Researcher: A phenylalanine juts from a helix of our target, a putative pre-16S rRNA nuclease from Alphaproteobacteria, with a helical minibinder of 79 residues lying against it.

The target sequence is MAIVSIEEFKQKLNGTSRLLALDIGTKTIGVAFGAILTGTVSPLKVINRKKMAIDAAQLKDYMDQYSCEGLVVGWPLNVDGTEGPRCQGVRDVMLELLKHIPDVPVVFFDERFSTHKAEKFMIEEVDYSRAKRGQIVDKMAAQVILQEFLELEMGISHIDQGGYR

The starting binder is MTEEEKKIEEMTAKEAVEVAREKARKLGKKNIDEKTKMYIKMAVTFRNMLAATDDPEEIEELREFAKKLAMRAVKRLSQ

How do they meet?

Modeller: That ring is Phe121. The binder's third helix runs across it and Met140, reaching the target's Pro43. The fourth helix lies by Glu125, Val126 and Tyr128, while the second approaches the loop carrying His158 and Ile159. Residues numbered above 100 are the target's; lower numbers are the binder's unless I say otherwise. The structures are predicted, and every outcome comes from scoring a modelled interface, with no experiment to confirm it. Each trial is compared with the reference, the best design so far.

Researcher: What does K35P/E61D do?

Modeller: It scores about level with the start, which remains the reference. Proline gives up Lys35's salt bridge to Glu125. The shorter Asp61 still pairs with Lys132 and adds a hydrogen bond to Tyr128, so losses and gains may cancel.

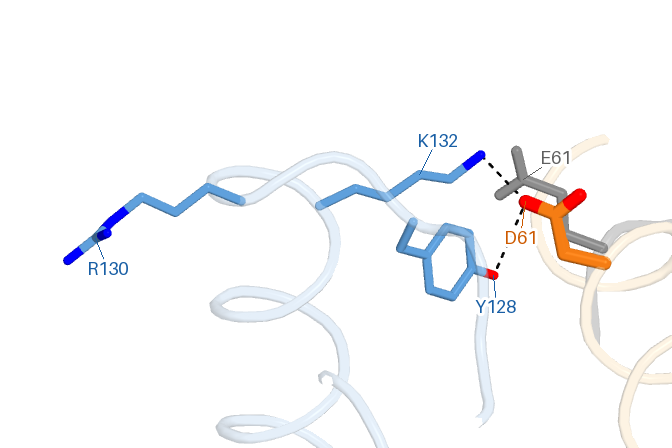
E61D beside the target's Tyr128, Arg130 and Lys132, with the old side chain gray, the new one orange and target residues blue. Each close-up shows one of several predicted models, with close polar atoms joined by dashes; the text counts only contacts that most of the models share.

Researcher: And M49K/A52S/R72S?

Modeller: It is inferior by the score, and is dropped. Met49 lay against Ile136, Lys139, Met140 and the target's Pro43, Ala52 touched that proline, and Arg72 paired with Glu125. The variant cannot be placed reliably, so its contacts are unknown. A lysine in a largely hydrophobic patch, next to Lys139, is one plausible cause.

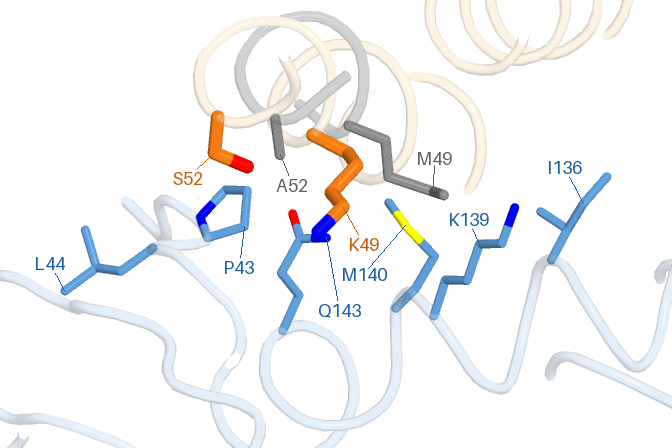
M49K/A52S near the target's Pro43, Ile136, Lys139 and Met140.

Researcher: How about K37Y/M49L?

Modeller: Predicted binding is stronger, and this becomes the reference. Lys37 only grazed the target loop. Tyr37 rests against Ile159 and Glu151, and hydrogen-bonds to Glu151 and the His158 backbone. Leu49 keeps methionine's hydrophobic seat, apart from Ile136. Nearby, Lys29 switches its salt bridge from Asp160 to Glu151. The tyrosine shows the more visible gain, but the changes are not separated.

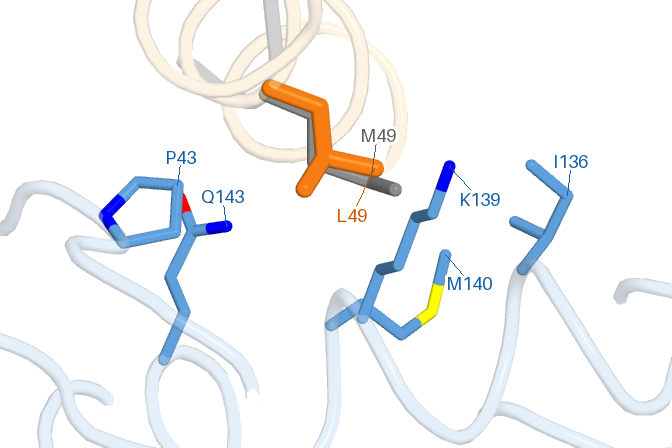
M49L among the target's Pro43, Ile136, Lys139 and Met140.

Researcher: What happens with G28W/Y37R?

Modeller: That pair underperforms in silico and is left behind. Trp28 finds no lasting partner where glycine brushed Ile159. Arg37 has only a backbone hydrogen bond to His158, losing the ring's contacts with Glu151 and Ile159, and the Lys29 bridge also goes. Opposite charge alone seems insufficient to engage Glu151 from position 37.

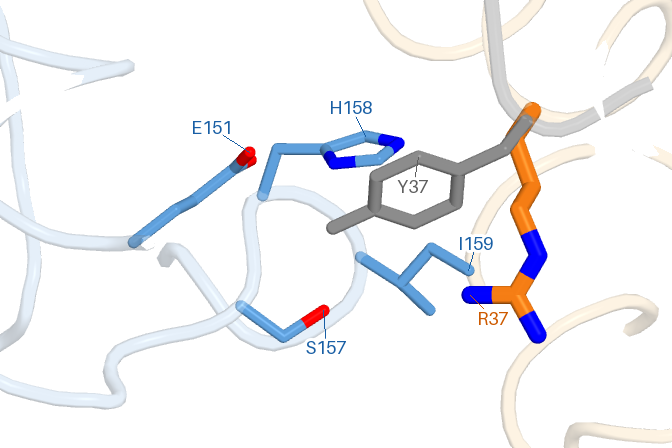
Y37R with the target's Glu151, His158 and Ile159.

Researcher: Take M42L/T45Q/L69R, along the third and fourth helices.

Modeller: The score hardly moves, so the reference stands. Leu42 stays on Phe121 but trades Ala118 and Met140 for Met122. Gln45 keeps threonine's hydrogen bond to Gln147 and adds a backbone one to Gln143, while Arg69 leaves Phe121. Extra polar contact may offset the lost packing.

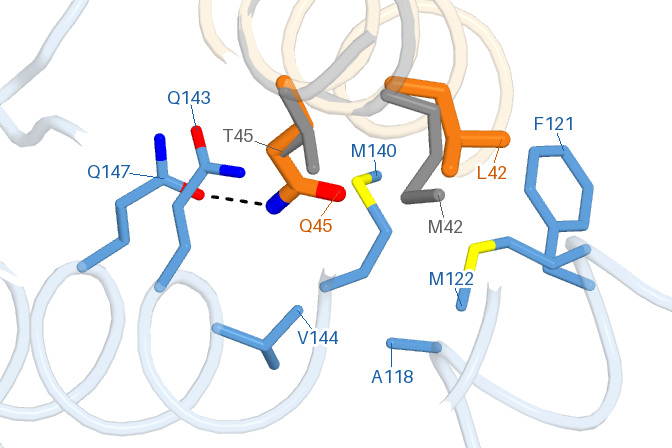
T45Q/M42L facing the target's Phe121, Met122, Met140, Gln143 and Gln147.

Researcher: What about K29E/L62M?

Modeller: Predicted binding is weaker, and neither change is kept. Lys29, in a binder loop, formed a salt bridge with Glu151. Glu29 hydrogen-bonds to Ser157 and touches Ile159, but brings a negative charge close to Glu151, which probably costs more. Position 62 is marginal with either side chain.

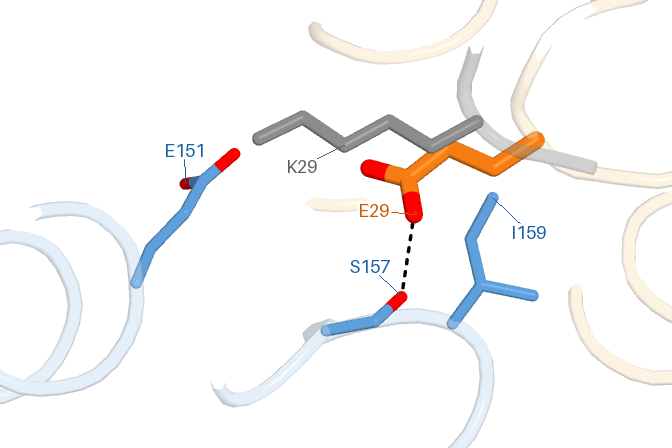
K29E next to the target's Glu151, Ser157 and Ile159.

Researcher: And E22H/V44A?

Modeller: It ties with the reference, which stays. Glu22 scarcely reached the target, and His22 has no steady partner. Val44 skimmed Gln143, Gln147 and His158, whereas alanine settles against His158. Neither original side chain appears to contribute much.

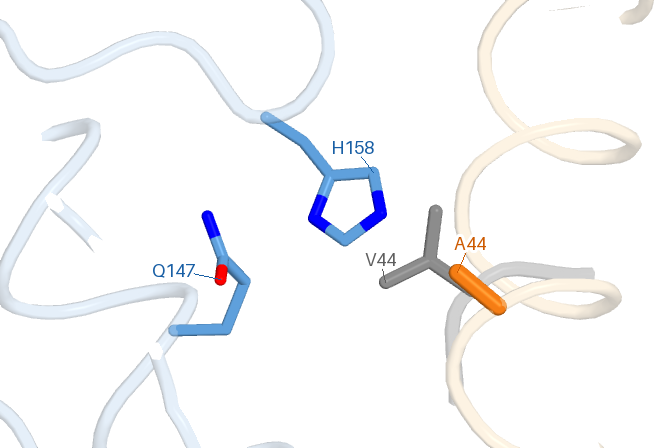
V44A near the target's Gln147 and His158.

Researcher: How does I32P/K41L/T45E fare?

Modeller: It is far inferior by the score, and is discarded. Pro32 sits more closely on Ile159 than isoleucine did. Leu41 remains on His158 but cannot replace lysine's salt bridges to Glu148 and Glu151. Glu45 packs on Met140, Gln143 and Val144, without threonine's bond to Gln147. Removing a positive charge and adding a negative one near this acidic patch is the likely trouble, though the shares are unknown.

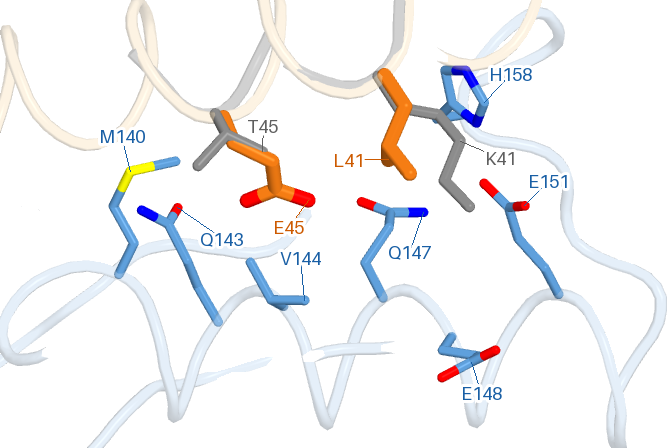
T45E/K41L with the target's Met140, Gln147, Glu148, Glu151 and His158.

Researcher: What comes of R21I/N48R/T53I?

Modeller: It underperforms in silico, leaving the reference in place. Ile21 exchanges a hydrogen bond to the Gln161 backbone for contact with Ile159, and Ile53 moves against Lys139. Asn48 hydrogen-bonded to Gln143 and the backbone of the target's Val41; the longer arginine abandons both for Gln161. A short amide may suit that spot better.

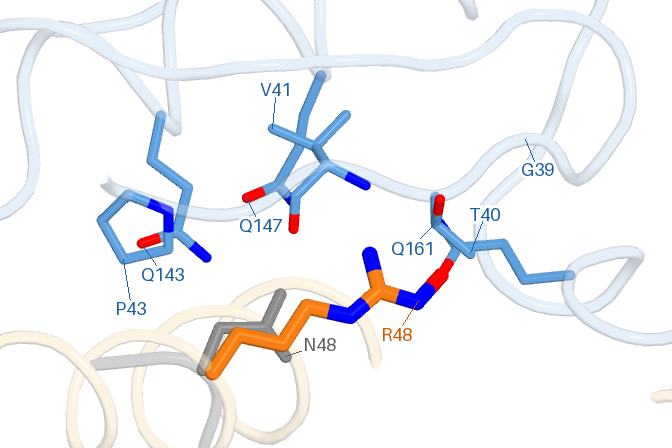
N48R among the target's Val41, Pro43, Gln143 and Gln161.

Researcher: And K35R/T45V?

Modeller: This pair is superior by the score and takes over as the reference. Lys35 paired only with Glu125, while arginine's broad charged group bridges both Glu124 and Glu125, and the side chain also lies on Phe121. Val45 keeps the packing on Met140 and Gln143, and hydrogen-bonds through its backbone to Gln143. It loses the bond to Gln147, which therefore seems dispensable.

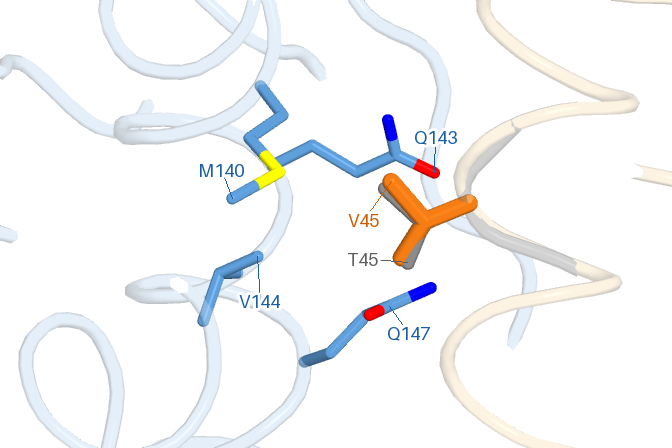
T45V against the target's Met140, Gln143, Val144 and Gln147.

Researcher: Consider R21I/E22K/L69F.

Modeller: It outperforms the reference in silico, and all three changes carry forward. Ile21 loses arginine's hydrogen bonds to the His158 and Asp160 backbone, and Lys22 has no stable contact. Phe69 extends leucine's packing on Phe121 to Glu125, while Met42 gains Met122. Better packing could contribute, but the contacts explain this only partly. R21I has now appeared with opposite outcomes, so its own effect is unclear.

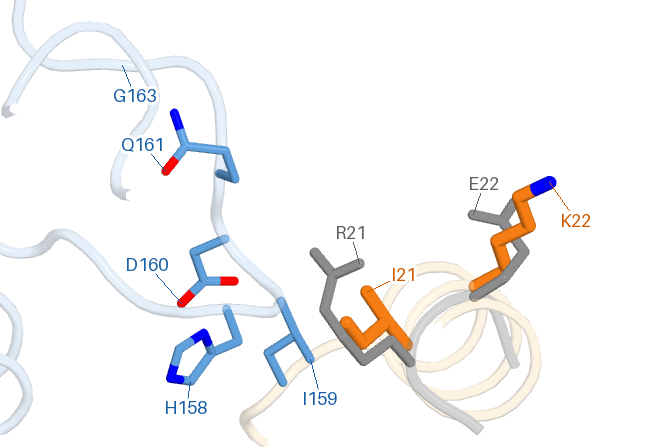
R21I/E22K beside the target's His158, Ile159, Asp160 and Gln161.

Researcher: What does Y37M/E58D give?

Modeller: Weaker predicted binding, so it is set aside. Met37 still touches Ile159 but loses tyrosine's packing and hydrogen bond with Glu151. Asp58 keeps the salt bridge to Lys139 and adds one to Lys132, though it packs less. As with arginine at 37, the decline accompanies lost contact with Glu151, suggesting that the ring and hydroxyl matter.

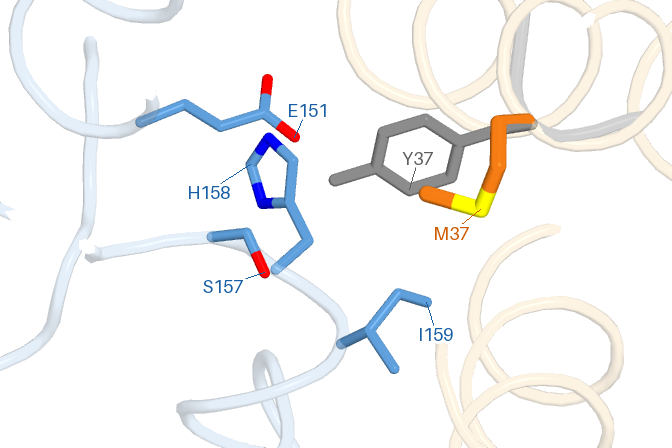
Y37M near the target's Glu151, His158 and Ile159.

Researcher: How about A52R/T53S?

Modeller: The score is essentially unchanged, and so is the reference. Arg52 stretches over the target's Pro43 and Leu44, where alanine only grazed the proline. Position 53 stays out of contact. Extra surface at this edge seems to earn little.

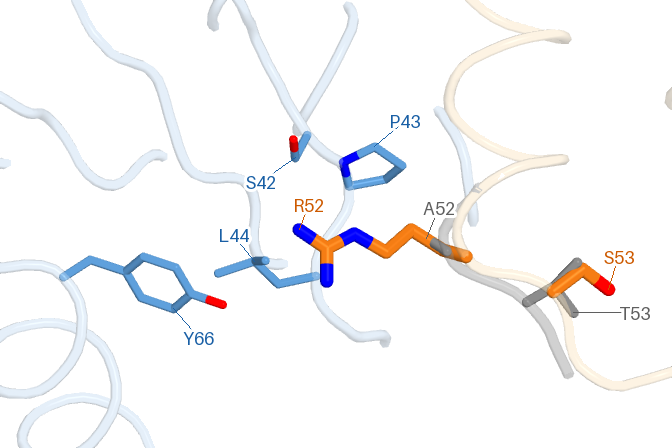
A52R/T53S by the target's Ser42, Pro43 and Leu44.

Researcher: And A52R/F65M/F69L?

Modeller: Another draw in silico, with nothing carried forward. Arg52 covers the same edge and also hydrogen-bonds to the backbone of the target's Pro43. Met65 retains Val126 but loses Tyr128, and Leu69 retains Phe121 but loses Glu125. Either arginine compensates, or the two rings are replaceable.

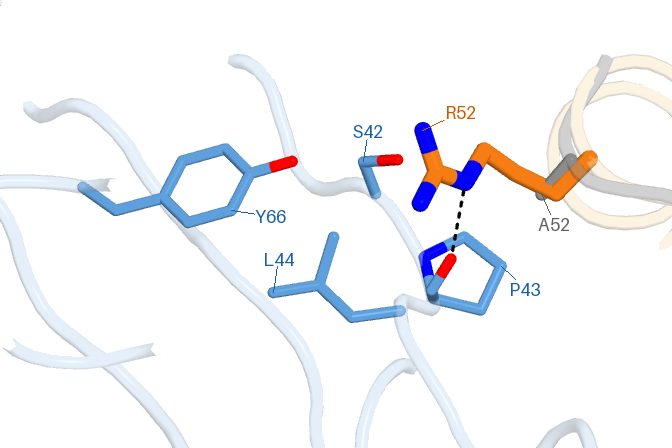
A52R with the target's Pro43, Leu44 and Tyr66.

Researcher: What about F65L/F69L, with alanine at 52?

Modeller: Predicted binding is about the same, and the reference holds. The leucines keep Val126 and Phe121 respectively, giving up Tyr128 and Glu125. With no arginine to compensate, this suggests that neither position needs a ring, and it cautions against crediting the earlier gain to Phe69 alone.

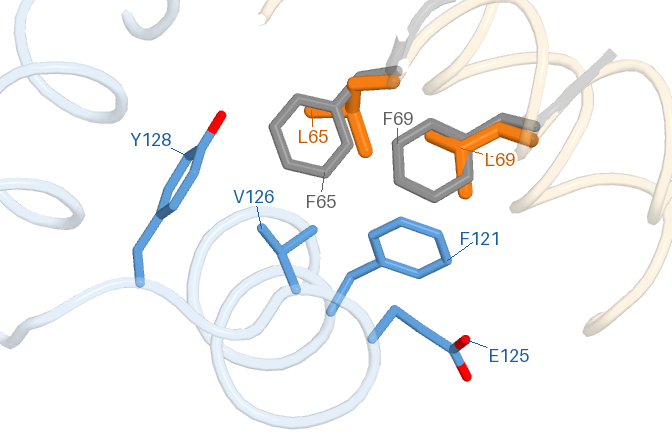
F65L/F69L facing the target's Phe121, Glu125, Val126 and Tyr128.

Researcher: How does I21R/V45Y/F65M compare?

Modeller: It is superior by the score and becomes the reference. Tyr45 keeps valine's contacts with Met140 and Gln143, spreads across Val144, Gln147 and His158, and hydrogen-bonds to Glu148 and His158. Arg21 regains a bond to the His158 backbone and leans on Ile159. Met65 keeps Val126 but lets go of Tyr128. Tyrosine, offering both broad surface and a polar tip, is the likeliest contributor, although it is not isolated.

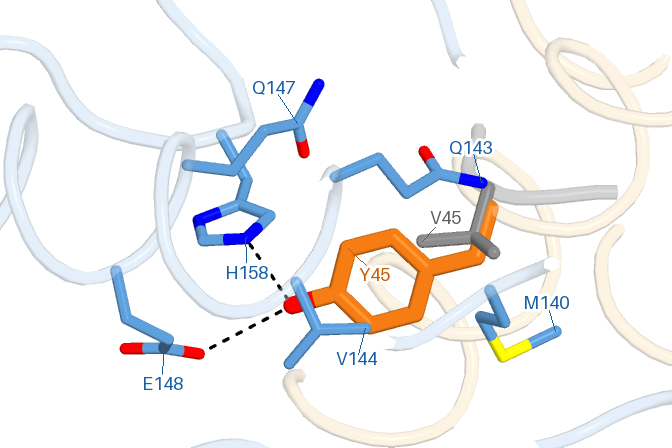
V45Y among the target's Met140, Gln143, Val144, Gln147, Glu148 and His158.

Researcher: And Y45I/L49Y/R72Y?

Modeller: Predicted binding is much weaker, so none of these stays. Ile45 reaches only Met140 and Gln143, losing tyrosine's wider contacts and hydrogen bonds. Tyr49 bonds to Lys139 but leaves the target's Pro43, and Tyr72 forfeits the salt bridge to Glu125. The similar valine at 45 belonged to an earlier reference, so the size of the fall may reflect several losses together.

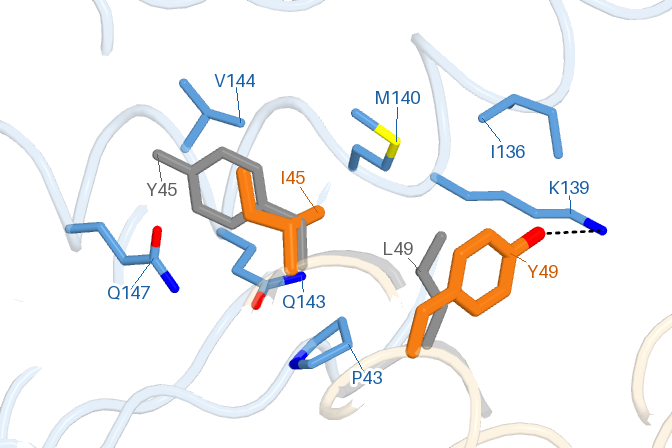
Y45I/L49Y near the target's Pro43, Lys139, Met140, Gln143 and Gln147.

Researcher: What happens with A24S/R35K/F69V?

Modeller: It underperforms in silico, and the reference remains. Ser24 touches Ile159 as alanine did. Lys35 keeps Glu125 but loses Glu124 and Phe121, while Val69 shifts from Glu125 and Val126 to Phe121. That fits a preference for arginine at 35, though the other changes could share the cost.

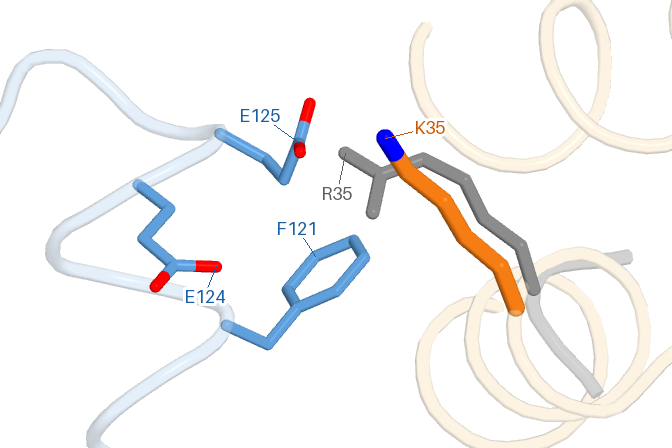
R35K with the target's Phe121, Glu124 and Glu125.

Researcher: Which design is best overall?

Modeller: The one formed by I21R/V45Y/F65M. Relative to the start it carries E22K/K35R/K37Y/T45Y/M49L/F65M/L69F. It is far superior by the score, with a confidently predicted interface.

Its sequence is MTEEEKKIEEMTAKEAVEVARKKARKLGKKNIDERTYMYIKMAVYFRNLLAATDDPEEIEELREMAKKFAMRAVKRLSQ

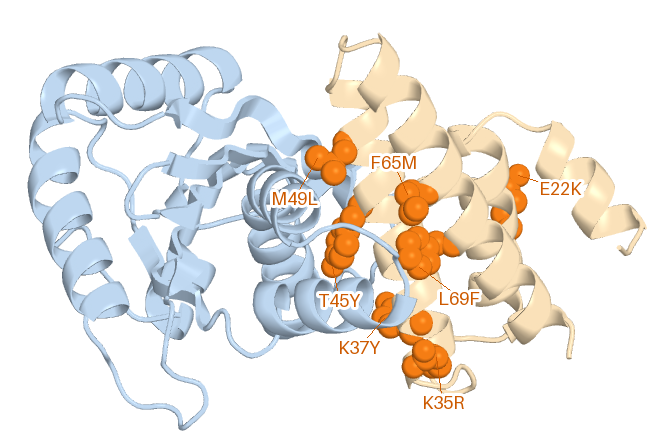
The whole final complex, with the target pale blue, the binder pale orange and side chains that differ from the start as orange spheres.

Researcher: So what does this target want from a binder?

Modeller: The predictions favor a hydrophobic core along the third helix: Met38, Tyr39 and Met42 around Phe121, with Phe46 and Leu49 on Met140. They favor tyrosines at 37 and 45, which pack near the His158 loop while hydrogen-bonding to Glu151 and Glu148, and a short amide at 48 for Gln143 and the target's Val41 backbone.

Around that core, they favor complementary charges: Lys29 and Lys41 toward Glu151 and Glu148, Arg35 and Arg72 toward Glu124 and Glu125, and acids at 58 and 61 toward Lys139 and Lys132. Positions 65 and 69 accept leucine as well as phenylalanine, and 22, 44, 52 and 53 appear to matter little.

Since the changes come in groups, the warnings are inferences too. Avoid acids at 29 and 45, lysine or tyrosine at 49, arginine at 48, and replacements that strip the positive charge from 41 or 72 or the tyrosine from 37 or 45.